# A nanobody interface with prefoldin subunit beta

## The starting design and its site

The starting design is a nanobody (VHH) modelled against prefoldin subunit beta from a Thermoplasmata archaeon.

Target sequence: MALPAKLQNDLRQFQRLQQDLNVLDQQRGQMDLKLRETNHTLEELKALPEDAVIYRSVGNLLVKSKGRSEVEGILTEEKETLEVRVKALERQVNHLKERYETMQQELSRALQAAGVMESPEGGLSPSG

Starting nanobody sequence: QVQLQESGGGLVQAGESLRLSCAASGGTSSIRSMGWFRQAPGKEREFVASITIIDGLIYAMDFVKGRFTISRDNSKNTLYLQMNSLKPEDTAVYYCAASRGPILGINPERYLYWGQGTQVTVSS

Folding the sequences together gives this model.
């Protein structure tokens, strides 16, 4: 017996939600890695002498900095931008996770009521 | 494992130029900084210059200012050291080094991977 059309549509929507969540979480993870790298670079700058000669590679150009403090300022601005973007992605990921969990519970109950699932142990698995 | 292979060393006369290369292979996505060190006979290994991979910051010692340029080719995972106006005091074995962190410090102990070195000899 085929599943009811509404249930089939809901399962398809759930699969799309899982895909969207995975993509968004990957984007968050990549940006978080960049943020952590920027923080490590700032710590390394603090360990250099105040008169350290630092160049920045900007595209195909090497730009001699005025000093350590200028480079610290530039990276601090980049860090602040990344922090805002990572927080925004975290909120979006958390929102999708809540929708995913709610829909998973609703679909699990609907599938159990239709006789498709036997036990709550497994619940609805997004991959299979 | 990350492996580093230097090339481009040799014998040159004072005032001439050399370009050293360091090819990185094996797990190179884990490299976050690369640098050059040198060791003259009877001396301790000496920091020359480094570059951080993600942020593109370059730190170099004052004794090579204006004569040596560090650069990297991302498409080839290759680090370069362009050495101009060479002097007899630049004679040394030049080593390529790499780290998993964005190291800008001069301490060789902070670098995890090392090449075998390439000899540069500058005659007067």
């Amino acid at each position: 017996m085929a599943l009811p059309a509404k249930l089939q549509n809901d399962l398809r929507q759930f699969q799309r939600l899982q895909q969207d969540l995975n993509v968004l979480d990957q984007q968050r993870g990549q940006m978080d890695l960049k943020l952590r790298e920027t923080n490590h670079t700032l710590e390394e700058l603090k360990a250099l002498p105040e008169d350290a000669v630092i160049y920045r590679s900007v595209g195909n150009l090497l730009v001699k900095s005025k000093g350590r403090s200028e480079v610290e300022g530039i990276l601090t601005e980049e860090k602040e931008t990344l922090e805002v973007r990572v927080k925004a992605l975290e909120r979006q990921v958390n929102h999708l996770k809540e929708r995913y969990e709610t829909m998973q519970q609703e679909l699990s109950r609907a599938l159990q009521a239709a006789g498709v699932m036997e036990s709550p142990e497994g619940g609805l698995s997004p991959s299979g | 494992q990350v492996q580093l292979q230097e090339s481009g060393g040799g014998l040159v006369q004072a005032g001439e130029s050399l370009r050293l290369s360091c090819a990185a292979s094996g797990g190179t996505s884990s490299i976050r900084s690369m640098g050059w060190f040198r060791q003259a006979p009877g001396k301790e290994r000496e920091f020359v210059a480094s570059i951080t991979i993600i942020d593109g910051l370059i730190y170099a010692m004052d004794f090579v200012k204006g004569r040596f340029t560090i650069s990297r080719d991302n498409s080839k995972n290759t680090l370069y050291l362009q050495m101009n106006s060479l002097k007899p005091e630049d004679t040394a074995v030049y080593y390529c080094a790499a780290s998993r962190g964005p190291i800008l410090g001069i301490n060789p102990e902070r670098y995890l991977y090392w090449g075998q070195g390439t000899q540069v000899t500058v005659s007067s």

All structures and outcomes here come from computation, and none from experiment. Residues are numbered sequentially along each chain, not by an antibody scheme.

The nanobody's CDR2 runs along a target strand, with G56 and I58 forming backbone hydrogen bonds to target S57 and Y55, respectively. Nearby CDR2 side chains reach the target's helices and a loop. From CDR3, P102 rests on target E37 and H40, and L104 on target L45 and L48. Salt bridges join binder R32 to target E37 and binder R110 to target E44.

## The CDR3 and CDR2 contacts

The first mutant, L104H, replaces the CDR3 leucine lying against target L45 and L48. The change seems to hurt predicted binding severely, and the starting design is kept. The mutant cannot be placed reliably on the target, perhaps because a polar imidazole is a poor partner for two leucines.

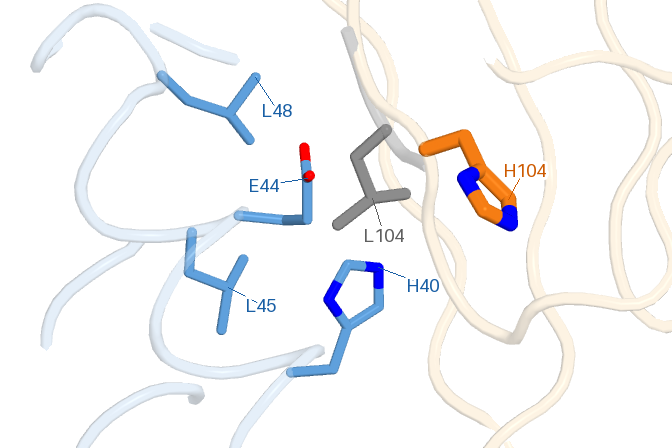
L104H near target H40, E44, L45 and L48, with the old side chain gray, the new one orange and target residues blue. Each close-up shows one of several predicted models, with close polar atoms joined by dashes; the text follows the consensus of the predictions, so the two can differ.

D55M replaces a CDR2 aspartate that forms a salt bridge with target K34, packs against and hydrogen-bonds to T41, and sits near E78. This mutant is predicted to perform better than the starting design and is carried forward. Methionine rests on target T38, while binder L57 loses target T41 and L45, and binder L104 loses L45. Removing a negative charge near target E78 plausibly outweighs the lost interactions.

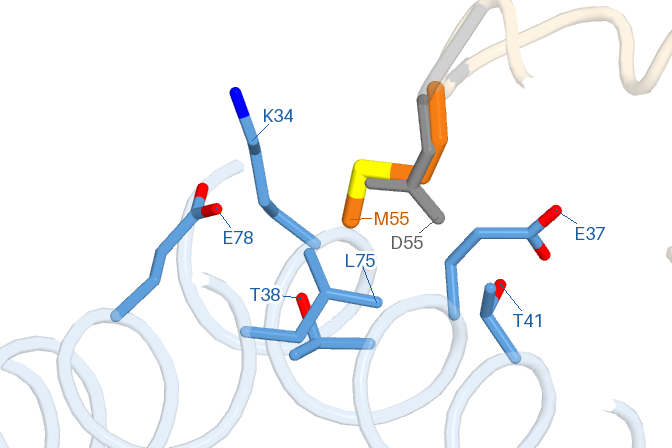
D55M among target K34, E37, T38, T41, L75 and E78.

G105D puts a carboxylate on a CDR3 position that only grazes target L48. The model suggests that recognition is essentially unaffected, and glycine stays. The aspartate finds no stable partner and may face solvent. Elsewhere, binder L57 gains contact with target R56, and binder I103 with target E44.

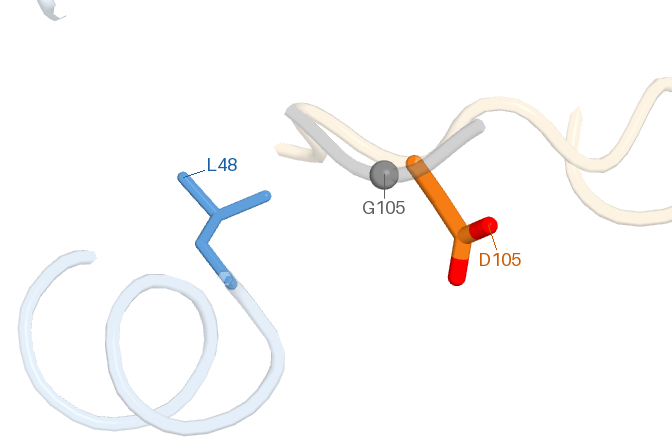
G105D beside target L48.

## The target's loop, helix and strand

Y59L replaces the CDR2 tyrosine that covers L48 and A52 in the target loop. In the best design so far, it appears strongly unfavorable to predicted binding and is dropped. Leucine reaches the same two residues, and the additions elsewhere include a backbone hydrogen bond from binder A60 to target V53. However, binder P102 loses target T41, and binder L104 trades target L48 for L45. The ring may therefore help seat CDR3, although the contacts do not clearly explain so large a loss.

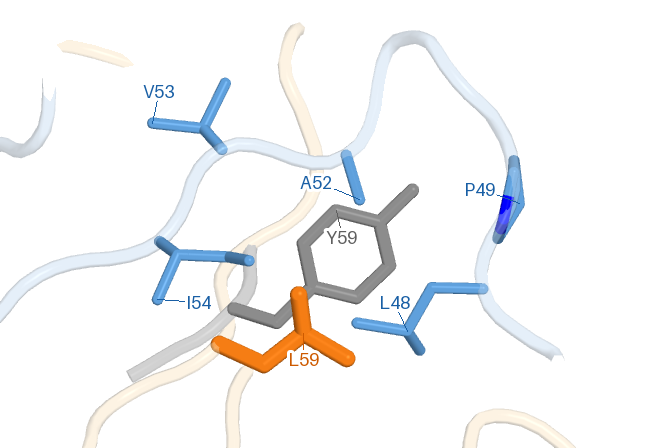
Y59L with target L48, P49, A52, V53 and I54.

I103T alters a CDR3 isoleucine in marginal contact with target E44. It seems to matter little for modelled binding and is not retained. Threonine hydrogen-bonds to E44, but such a bond may only replace one with water.

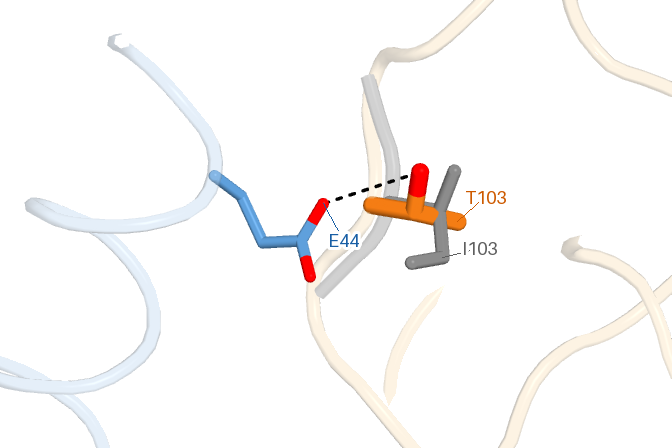
I103T beside target E44.

G56S adds a side chain to the CDR2 glycine whose backbone pairs with target S57. The mutant is computed to perform on par with the best design so far, which keeps glycine. Serine preserves the hydrogen bond and also packs against S57, suggesting that the backbone makes the useful contribution here.

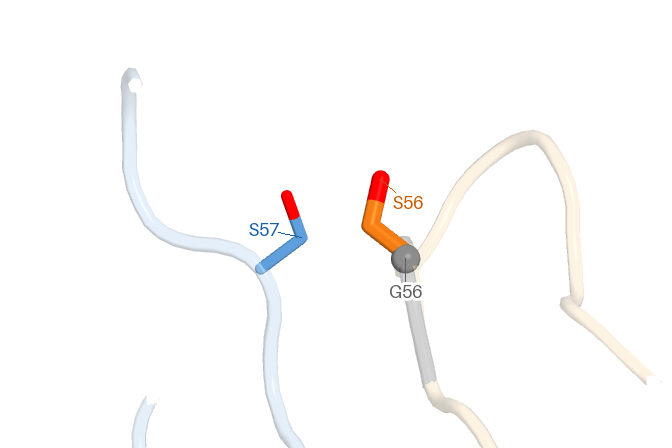
G56S opposite target S57.

## Around target E37

I54V shortens a CDR2 side chain resting on target E37. According to the model, recognition is about the same, and isoleucine stays. Valine still reaches E37, so the deleted carbon probably contributes little.

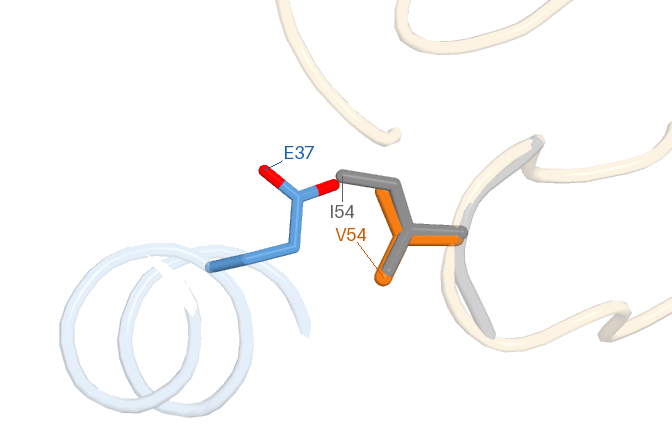
Binder I54V next to target E37.

R32Y replaces the CDR1 arginine that both lies against target E37 and forms a salt bridge with it. The change appears highly unfavorable to predicted binding and is discarded. Tyrosine keeps the packing but cannot pair charges, and new contacts from binder M55 and L57 to target L75 and R56 do not compensate. The positive charge is probably what matters.

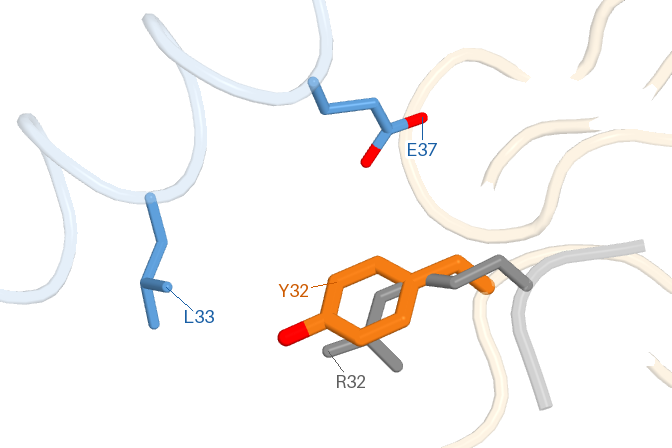
R32Y with target L33 and E37.

## The strand edge and the leucine patch

I58W/Y59L changes two CDR2 neighbors: I58, which pairs with and rests on target Y55, and Y59, which covers target L48 and A52. Together they seem to damage predicted binding greatly, and neither is kept. The nanobody shifts, so that its W58 takes over the backbone bond to target S57 from G56, and its A60 pairs with target Y55. Binder L59 moves onto target R56 and V71. This slipped strand register may be costly, but Y59L is already damaging alone, so the tryptophan's share is unknown.

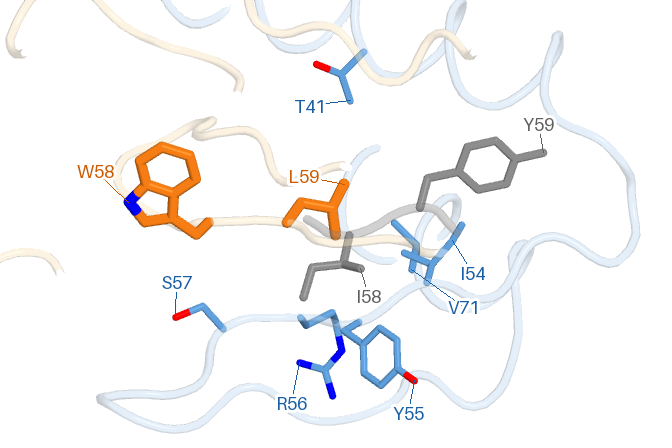
I58W/Y59L, with the old binder laid onto the new pose, near target T41, I54, Y55, R56, S57 and V71.

L104Q places an amide where the CDR3 leucine now touches target L48. The mutant is predicted to perform far worse than the best design so far and is set aside. No dependable binding arrangement emerges. As with histidine, the likely problem is a polar group facing a nonpolar patch.

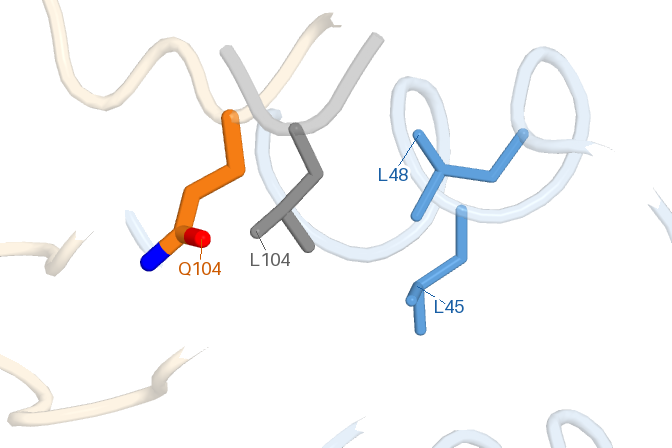
L104Q near target L45 and L48.

I54Y/L104S enlarges the binder residue on target E37 and shrinks the one on target L48. The model suggests that the pair severely hinders recognition, and it is dropped. The mutant's placement is too uncertain to assign contacts. Losing the leucine could suffice, so the tyrosine cannot be judged separately.

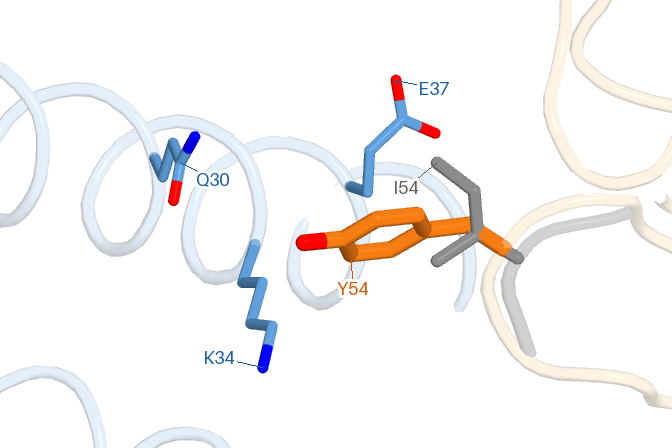
Binder I54Y with target Q30, K34 and E37.

P102L/L104A replaces the CDR3 proline lying on target E37, H40 and T41, along with the leucine on target L48. The combination appears very unfavorable to computed binding and is not adopted. Again there is no reliable placement. Alanine may be too short to cover the patch, and losing proline may loosen the loop, but the two effects are not separated.

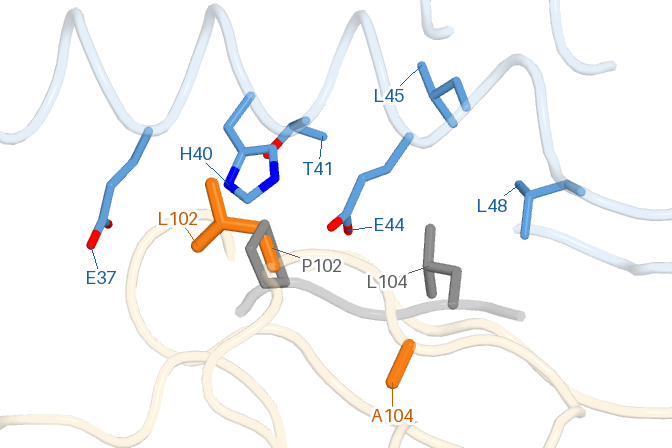
P102L/L104A with target E37, H40, T41, E44, L45 and L48.

## CDR2 against the helices

M55L exchanges the binder methionine on target T38 for a branched side chain. It seems to make little difference to predicted binding, and methionine stays. Leucine contacts target K34, T41 and L75, while binder P102 loses T41. Either uncharged side chain apparently fits between these helices.

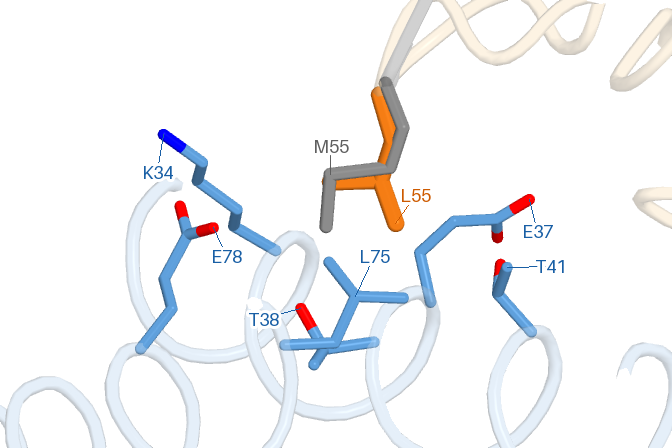
M55L among target K34, E37, T38, T41, L75 and E78.

L57T replaces the CDR2 leucine that sits against target I54 and V71. The mutant is modelled as performing far worse than the best design so far, so leucine is kept. Threonine touches target T41 instead, and new backbone hydrogen bonds from binder A60 and L104 to target V53 and E44 do not rescue it. A short, polar side chain probably leaves the hydrophobic space between strand and helix underfilled.

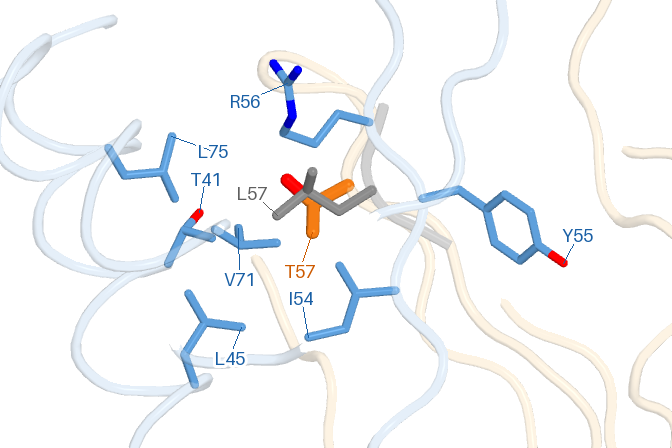
L57T with target T41, L45, I54, Y55, R56, V71 and L75.

M55Y/L112A changes the binder methionine on target T38 and a CDR3 leucine with no persistent target contact. The model suggests that the pair enhances recognition, and both changes are carried forward. The tyrosine packs against target K34, T38, L75 and E78 and hydrogen-bonds to T38, while binder L57 and L104 regain target L45. Binder A112 still has no steady partner. A ring spanning both helices is the likelier explanation, although neither change is tested alone.

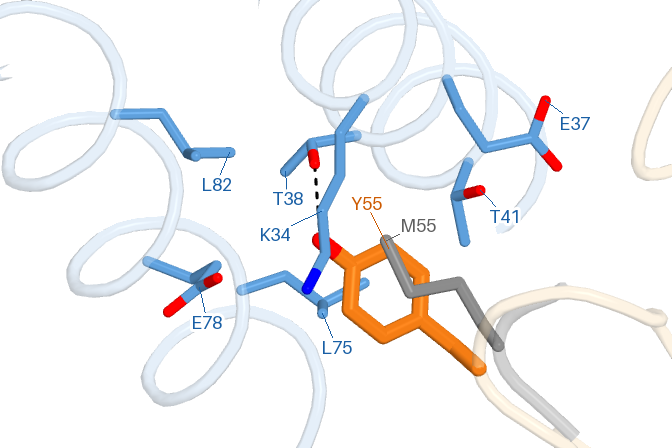
Binder M55Y among target K34, E37, T38, T41, L75, E78 and L82.

## Along the helix bearing K34 and E44

I103T returns in this new background, where the binder isoleucine still only brushes target E44. It appears inconsequential for predicted binding and is left out. The hydrogen bond to E44 forms again, while binder L104 loses target L45. Competition with water may again limit the bond's value.

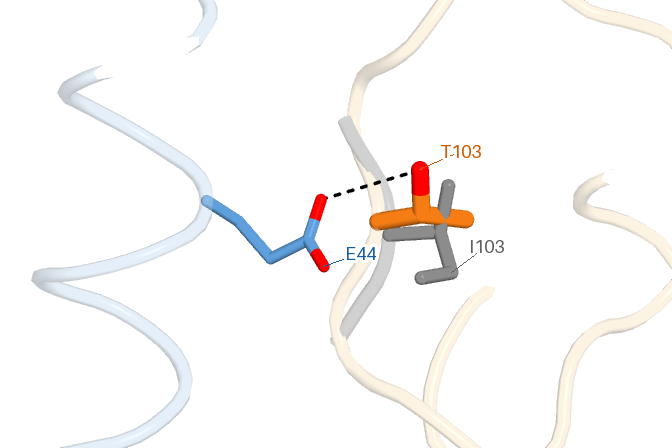
I103T next to target E44.

Y59H/L104F replaces the binder tyrosine on target L48 and A52 and the binder leucine on target L45 and L48. The pair seems to leave modelled binding about level and is not retained. Histidine only skims target L48 and V53, whereas phenylalanine spreads over target T41, E44, L45 and L48. Binder L57 loses L45. Position 104 apparently accepts a larger hydrophobic group, though a gain there could be masking a loss at 59.

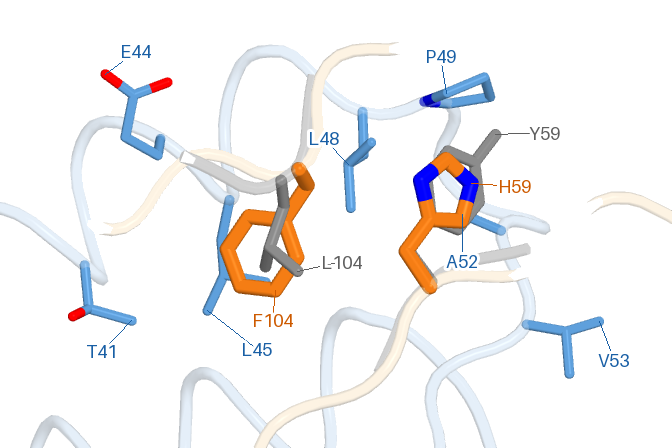
Y59H/L104F with target T41, E44, L45, L48, P49, A52 and V53.

I54L moves the branch point of the CDR2 side chain resting on target E37. This mutant is predicted to outperform the best design so far and is adopted. Leucine keeps E37 and adds target K34, probably because branching farther from the backbone brings it against the lysine's aliphatic stem.

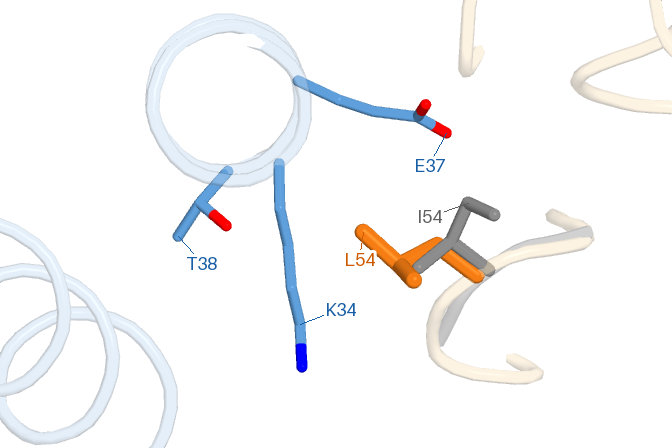
Binder I54L with target K34, E37 and T38.

## The whole interface

The best design overall carries I54L/D55Y/L112A relative to the start. Its predicted binding is far better than that of the starting design, and its interface is modelled with confidence.

Final nanobody sequence: QVQLQESGGGLVQAGESLRLSCAASGGTSSIRSMGWFRQAPGKEREFVASITILYGLIYAMDFVKGRFTISRDNSKNTLYLQMNSLKPEDTAVYYCAASRGPILGINPERYAYWGQGTQVTVSS

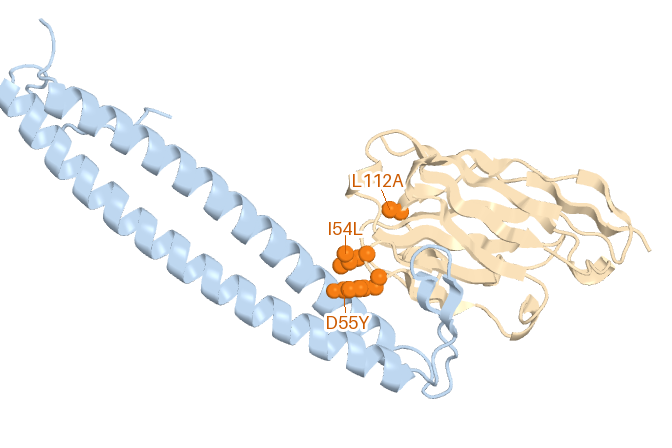
The final complex, with the target pale blue, the binder pale orange and side chains that differ from the start as orange spheres.

The predictions favor a binder that pairs its CDR2 backbone, at positions 56 and 58, with target S57 and Y55, and covers the adjoining surface with sizable hydrophobic side chains. These are leucine at 57 against target L45 and V71, tyrosine at 59 over target L48 and A52, and leucine at 104 on target L45 and L48. Phenylalanine at 104 is tolerated together with histidine at 59.

Along the helices, they favor arginine at binder position 32 for target E37, leucine at 54 to reach target K34, and an uncharged residue at 55, where tyrosine (tested with L112A) does best. Binder P102 and the salt bridge from R110 to target E44 persist, but their individual contributions are untested.

The predictions argue against polar or small residues at binder position 104, threonine at 57, leucine at 59, a negative charge near target E78 and loss of the positive charge at 32. The polar substitutions tried at binder positions 56, 103 and 105 bring no predicted benefit.